# Side-chain replacements in a minibinder against ribosome-binding factor A

Ribosome-binding factor A from *Gemella* presents a mixed surface, with hydrophobic side chains lying among charged groups across helices, strands and loops. A binder must cover the nonpolar patches while compensating any polar group that it deprives of water. Here an 84-residue minibinder meets that surface with two helices.

The target sequence is: MSELRVNRLAEQIKKEITYVLATKVKNHDLGFVTVTEVALTGDYSQAKVFYTVLGGEREKEKTKEAFKKIKGFVKSEVAKKIKIRKFPELIFQYDTTAEYALHIESLIASVSKKENNEE

The starting binder is: DEEQAENNRQFIRAATRHLRIVASLMRRLIRAINRLLRKLASGKLSGGRRRETIAIVRLLTRALQALADMYDEVKEERRELINQ

In silico complex, binder last:
Amino acid sequence: MSELRVNRLAEQIKKEITYVLATKVKNHDLGFVTVTEVALTGDYSQAKVFYTVLGGEREKEKTKEAFKKIKGFVKSEVAKKIKIRKFPELIFQYDTTAEYALHIESLIASVSKKENNEE
Amino acid sequence: DEEQAENNRQFIRAATRHLRIVASLMRRLIRAINRLLRKLASGKLSGGRRRETIAIVRLLTRALQALADMYDEVKEERRELINQ
């Protein structure tokens, strides 16, 4: 399978998962999720779905548990739109790097602001 | 191993991208810490301003430690994907 085709499919999966999570999932424990990246194996057996959640540790944990319950439903709904012979297993993984990047950028910005205000 | 590494190409690329991001953040933190340490060494800070600067250095150092731990975790995940 060409790299270009795998990349396009990963982008399609990202869009469809985002839509399904926003419009079709009724799980109360699912927080406000942003899908940041989808990485797909070349044989289409696995799709790693990176995400973040608005809020604190409680919201992250509730959302993690919610994904365990809704995983099959999400796979089923996305597979209706994406025509491939065997739809990949979805692996939901919290995007810790994106979370830390925002935190560190905020810290550095606050230090720079204090230094400028000294003058 | 070659066939498995090729199959995991996007997973490996994602891990590599994450390592680059973490490394960049670590370098920015180190520069900020070094600037503050030079201020402390200059003798120009005293009293509450000095205490506040020390507290900020400690906070940034804790953040740097957390990034280093995350870097090591992602690096090990990447190595496992290559060697599967």
């Amino acid at each position: 399978m060409s790299e270009l085709r795998v990349n396009r499919l990963a982008e399609q999966i990202k869009k469809e998962i985002t839509y399904v999570l926003a419009t079709k999932v009724k799980n109360h424990d699912l927080g406000f999720v942003t899908v940041t990246e989808v990485a797909l194996t070349g044989d289409y057996s696995q799709a790693k779905v990176f995400y973040t959640v608005l809020g604190g540790e409680r919201e992250k944990e509730k959302t993690k548990e919610a994904f365990k319950k809704i995983k099959g439903f999400v796979k089923s709904e996305v597979a209706k739109k994406i025509k491939i012979r065997k739809f990949p297993e979805l692996i939901f993984q919290y995007d810790t790097t994106a979370e830390y990047a925002l935190h560190i950028e905020s810290l550095i910005a606050s230090v720079s602001k204090k230094e400028n205000n000294e003058e | 191993d070659e066939e498995q590494a090729e199959n995991n190409r996007q997973f490996i690329r994602a891990a590599t991208r994450h390592l680059r991001i973490v490394a960049s953040l670590m370098r920015r933190l180190i520069r900020a810490i070094n600037r503050l340490l030079r201020k402390l060494a200059s003798g120009k800070l005293s009293g509450g301003r000095r205490r506040e600067t020390i507290a900020i250095v400690r906070l940034l150092t804790r953040a740097l430690q957390a990034l280093a731990d995350m870097y090591d975790e992602v690096k090990e995940e990447r190595r496992e994907l290559i060697n599967q």

All structures and effects of sequence changes are computed predictions, not measurements. Each mutant carries one replacement in the binder and is compared with the running best, initially the starting design.

## Gln10→Glu

After Gln10→Glu, the binder is predicted to show a large loss in affinity. In helix 1, Gln10 rests against target Val6 and Ala39 and hydrogen-bonds to target Asn7 and the Leu40 backbone. Glutamate has a similar shape but is charged and cannot donate a hydrogen bond, which may explain why the mutant has no reliable bound structure.

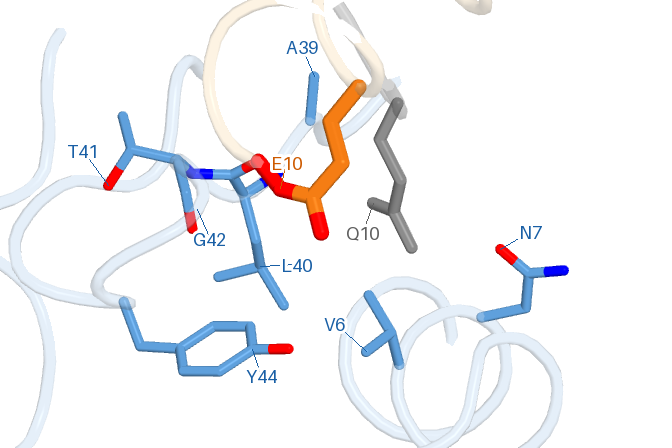
Gln10→Glu, with the old side chain gray, the new one orange and target residues, including Asn7 and Leu40, blue. Dashes in these pictures mark polar contacts in a single prediction; the text goes by what most predictions agree on, which may be fewer bonds.

## Phe11→Asp

For the Phe11→Asp mutant, predicted binding is far worse. Phe11, in helix 1, lies against target Ala39, Leu40, Thr41 and Lys48. The new contacts are uncertain, but a small carboxylate probably cannot replace the ring's broad packing, even with a lysine nearby.

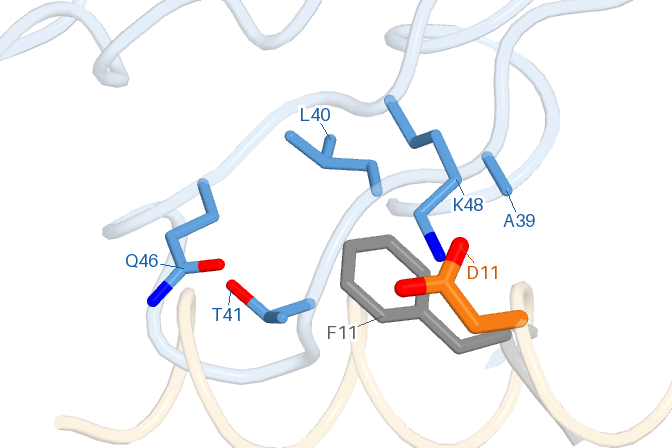
Phe11→Asp, overlaid on the earlier design's pose, near target Ala39, Thr41 and Lys48.

## Phe11→Thr

When Phe11→Thr is introduced, the modelled complex is much weaker, and its geometry is uncertain. Threonine is neutral, so aspartate's charge is unlikely to be the whole problem at this position. Both replacements remove a large nonpolar surface.

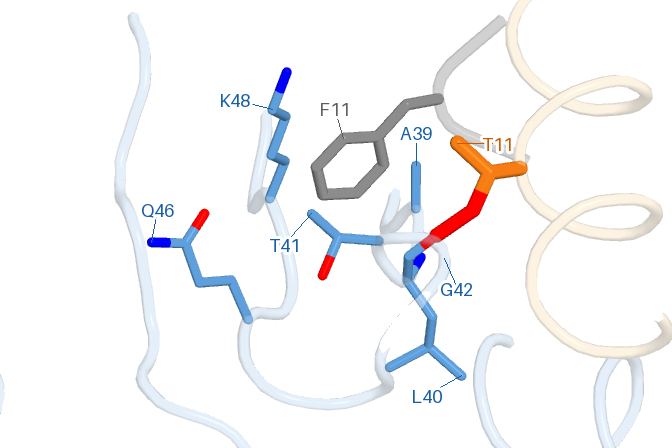
Phe11→Thr beside target Ala39, Leu40, Thr41 and Lys48.

## Leu60→Lys

Once Leu60→Lys is introduced, the predicted interaction weakens sharply. Leu60, in helix 2, meets target Leu107. Lysine cannot be placed with confidence, but it presumably brings a charge to a hydrophobic contact, where shedding water is costly.

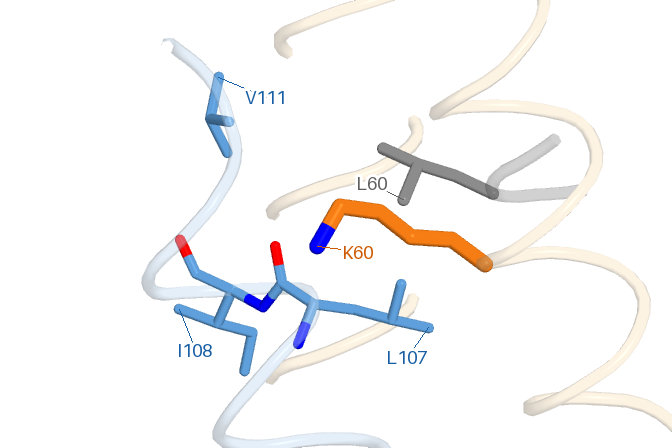
Leu60→Lys beside target Leu107, Ile108 and Val111.

## Ile21→Tyr

The Ile21→Tyr mutant is expected to bind far less strongly than the running best. Ile21, in helix 1, sits against target Thr97. The longer, rigid tyrosine may not fit this space, although no dependable complex emerges to confirm a clash.

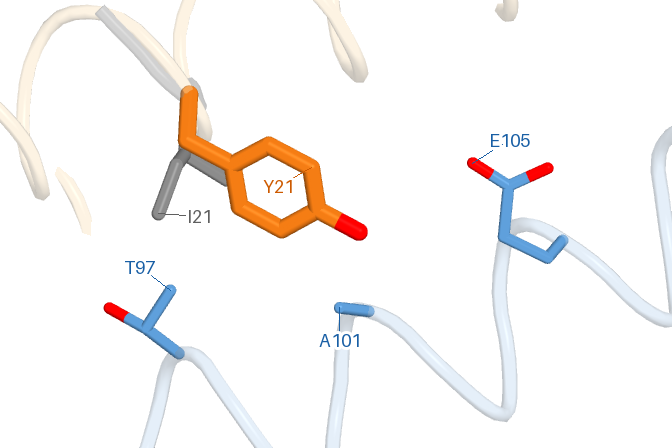
Ile21→Tyr with target Thr97, Ala101 and Glu105.

## Leu60→Ile

After Leu60→Ile, computed affinity is about level with the running best. Isoleucine keeps the contact with target Leu107, and binder Ile56 gains one with target Lys114. Taken with the lysine mutant, this suggests that hydrophobicity matters more here than branching. The replacement is not retained.

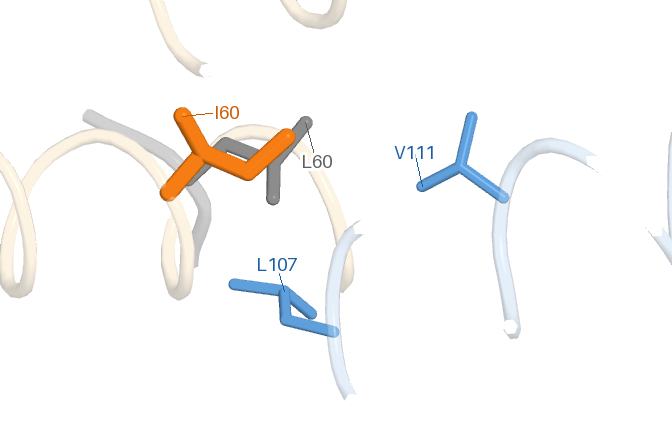
Leu60→Ile with target Leu107 and Val111.

## Ala14→Asn

For the Ala14→Asn mutant, the interface is predicted to bind far worse. The methyl group of Ala14, in helix 1, touches Phe50 on a target strand. Asparagine's contacts are unresolved, but it is plausibly too large or too polar for so close an approach.

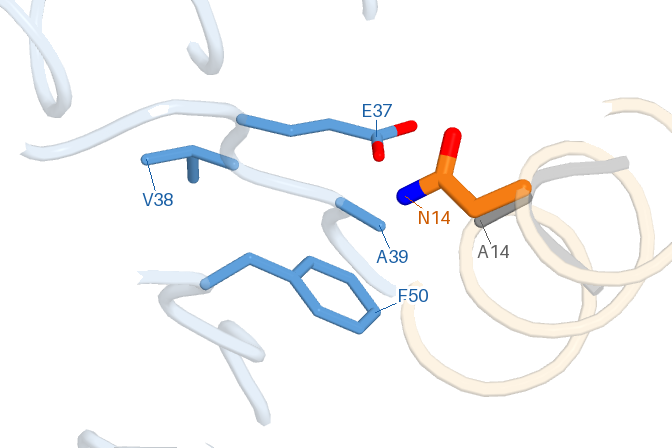
Ala14→Asn, overlaid on the earlier design's pose, near target Glu37, Ala39 and Phe50.

## Phe11→Gln

When Phe11→Gln is introduced, the computed complex is much weaker and lacks a well-defined arrangement. Glutamine reaches farther than aspartate or threonine, yet its amide apparently cannot stand in for the ring against target Ala39 through Thr41. The starting design remains the running best.

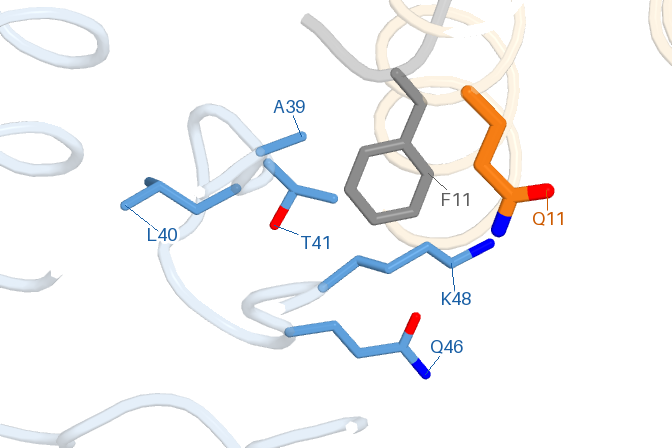
Phe11→Gln among target Ala39, Thr41, Gln46 and Lys48.

## Ala32→Val

Once Ala32→Val is introduced, the predicted interaction strengthens greatly. Ala32, in helix 1, makes no consistent contact, whereas valine reaches target Ile108. Its two extra carbons probably fill a gap beside the target helix. Elsewhere, binder Glu77 gains a salt bridge to target Lys48. This mutant becomes the running best.

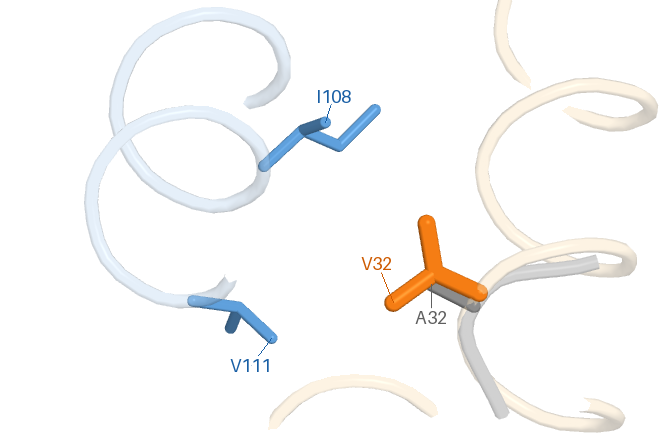
Ala32→Val opposite target Ile108 and Val111.

## Ala66→Lys

The Ala66→Lys mutant is expected to bind about as strongly as the running best. Ala66, in helix 2, only grazes target Tyr100. Lysine lies against that ring, but binder Leu67 loses its own contact with it, so the changes may cancel. Alanine stays.

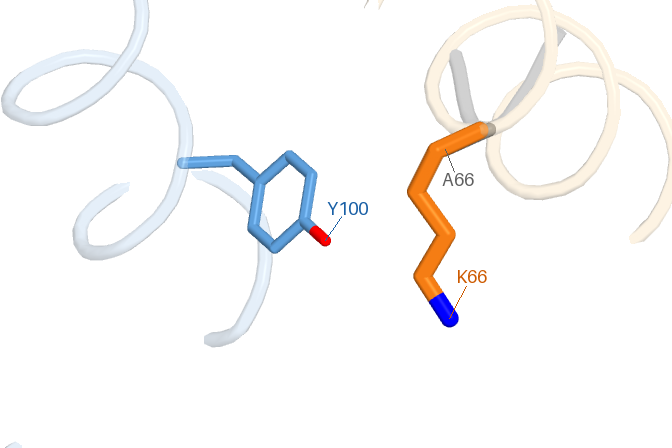
Ala66→Lys next to target Tyr100.

## Leu67→Arg

After Leu67→Arg, the binder shows a large loss in predicted affinity. Leu67, in helix 2, nestles against target Tyr100 and Ile104. The mutant gives no trustworthy bound structure, and a long, charged side chain probably disrupts this hydrophobic patch.

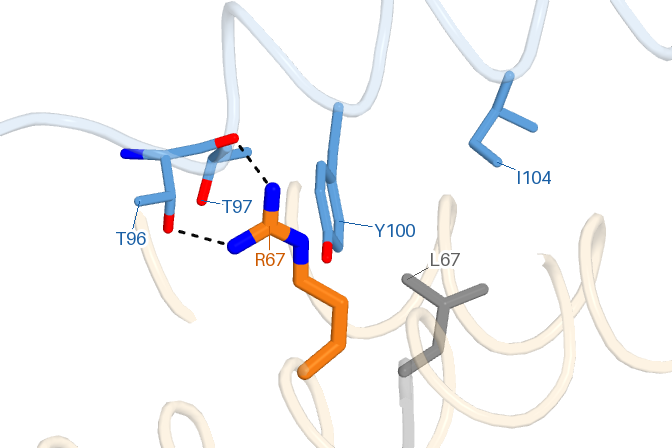
Leu67→Arg with target Thr96, Thr97, Tyr100 and Ile104.

## Met70→Leu

For the Met70→Leu mutant, predicted binding is better. Both side chains reach from helix 2 to target Thr96, Thr97 and Tyr100, so the contacts alone do not explain the gain. Leucine, being less flexible, may lose less freedom on binding. It joins Val32 in the running best.

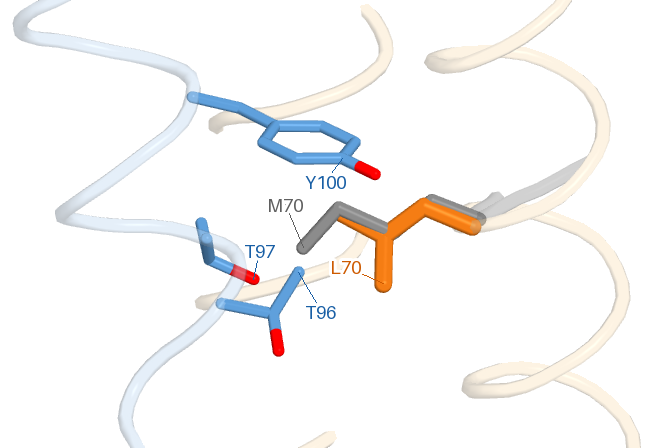
Met70→Leu facing target Thr96, Thr97 and Tyr100.

## Leu70→Tyr

When Leu70→Tyr is introduced, the modelled complex is about as tight as before. Tyrosine keeps the same neighbours and adds hydrogen bonds to the side chain and backbone of target Thr97, while binder Leu25 now reaches target Tyr100. The cost of desolvating the hydroxyl may offset these additions. Leucine is retained.

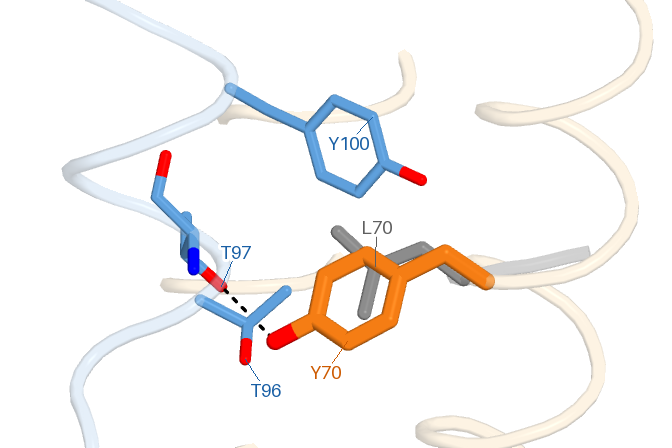
Leu70→Tyr beside target Thr96, Thr97 and Tyr100.

## Ile56→Thr

Once Ile56→Thr is introduced, the interaction persists at much the same predicted strength. Ile56, in helix 2, leans on target Lys114, whereas threonine only brushes target Val111. The lost packing seems to contribute little, and the running best is unchanged.

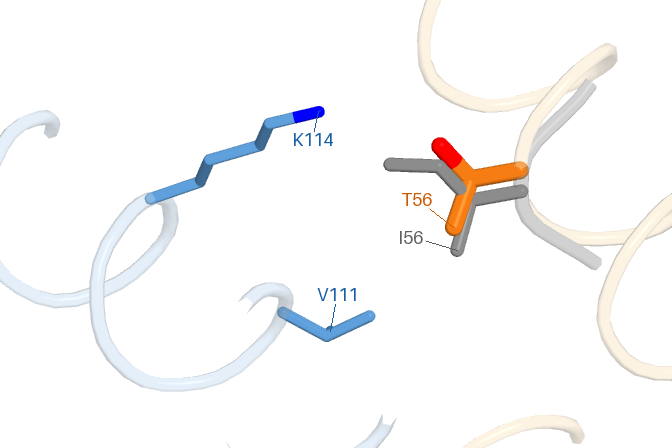
Ile56→Thr near target Val111 and Lys114.

## Glu77→Leu

The Glu77→Leu mutant is predicted to bind far less strongly than the running best. In that design Glu77, in helix 2, makes only glancing contact with target Gln93, and leucine's placement is uncertain. These contacts do not explain the loss, although the earlier salt bridge to target Lys48 hints at an electrostatic role.

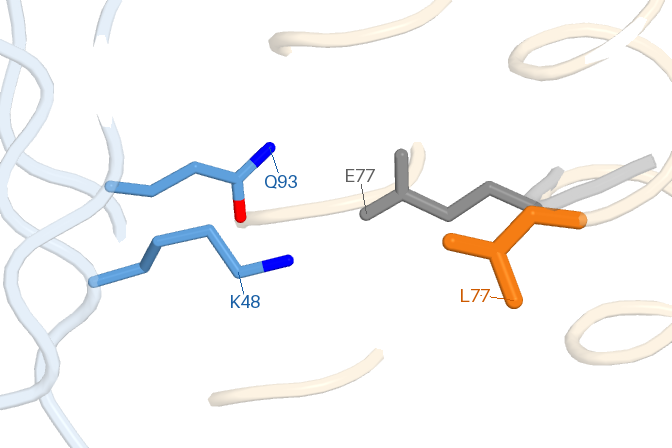
Glu77→Leu, overlaid on the earlier design's pose, near target Lys48 and Gln93.

## Arg17→Gln

After Arg17→Gln, computed affinity roughly matches the running best. Arg17, in helix 1, forms a salt bridge with target Glu37, while glutamine finds no lasting partner. The ion pair may be worth little more than the hydration it displaces. Arginine stays.

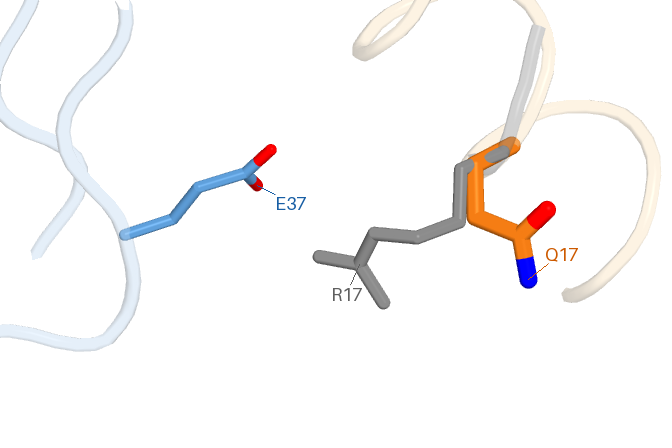
Arg17→Gln opposite target Glu37.

## Arg28→Asn

For the Arg28→Asn mutant, predicted binding is essentially no different. Arg28, in helix 1, pairs with target Glu105 and lies against target Ile108. The shorter asparagine loses the salt bridge and scarcely reaches the isoleucine, suggesting that both contacts are dispensable. The replacement is not carried forward.

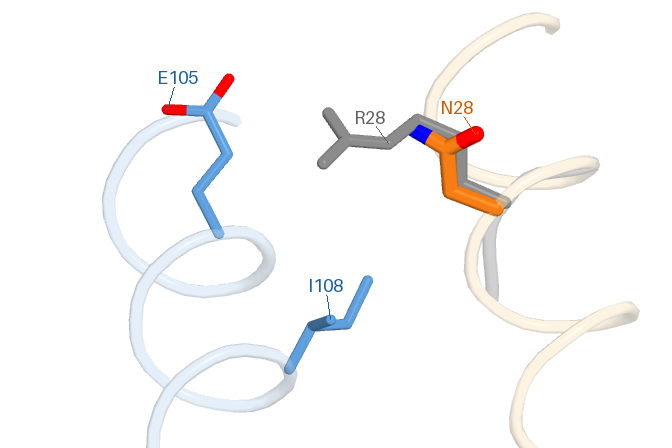
Arg28→Asn with target Glu105 and Ile108.

## Val32→Arg

When Val32→Arg is introduced, the modelled complex is weaker. Valine contacts target Ile108 and Val111 in the running best. Arginine keeps only the latter, adding a hydrogen bond to target Ser112 and a salt bridge to target Glu115. Binder Lys39 loses its bridge to that glutamate, and binder Ile56 replaces Leu36 against target Val111. The new polar contacts apparently fail to repay the lost packing, so valine stays.

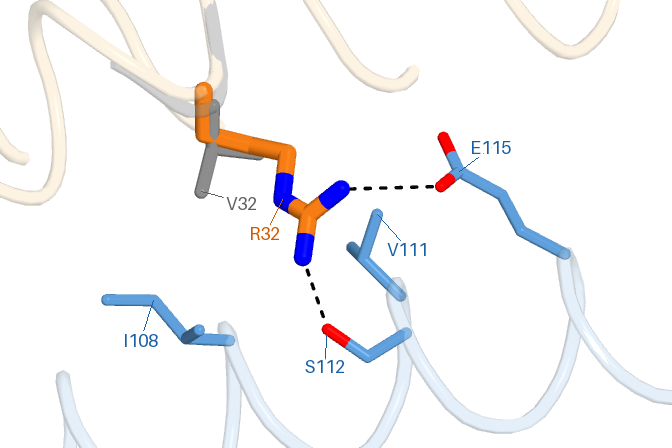
Val32→Arg among target Ile108, Val111, Ser112 and Glu115.

## Ala32→Val + Met70→Leu

The best design overall carries Ala32→Val + Met70→Leu and is predicted to bind far better than the start.

Its sequence is: DEEQAENNRQFIRAATRHLRIVASLMRRLIRVINRLLRKLASGKLSGGRRRETIAIVRLLTRALQALADLYDEVKEERRELINQ

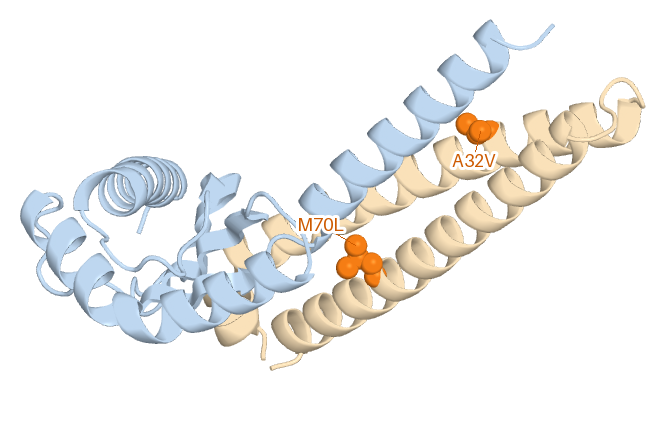
The final complex, with the target pale blue, the binder pale orange and the Ala32→Val + Met70→Leu side chains as orange spheres.

## What this target wants from a binder

The predictions favor hydrophobic side chains along the target helix from Thr96 to Val111. On the binder, this means valine at 32, leucine or isoleucine at 60, leucine at 67, and leucine or tyrosine at 70, with isoleucine preferred to tyrosine at 21. Against the target's strands and adjoining loop, they favor the binder's hydrogen-bonding Gln10, aromatic Phe11 and small Ala14.

They disfavor positive charge at binder positions 32, 60 and 67, a carboxylate at 10, polar replacements at 11 and 14, and leucine in place of Glu77. Binder positions 17, 28, 56 and 66 each tolerate the replacement tried. Overall, the predictions favor preserving the hydrogen bonds of binder Gln10 and refining nonpolar fit over adding polar contacts.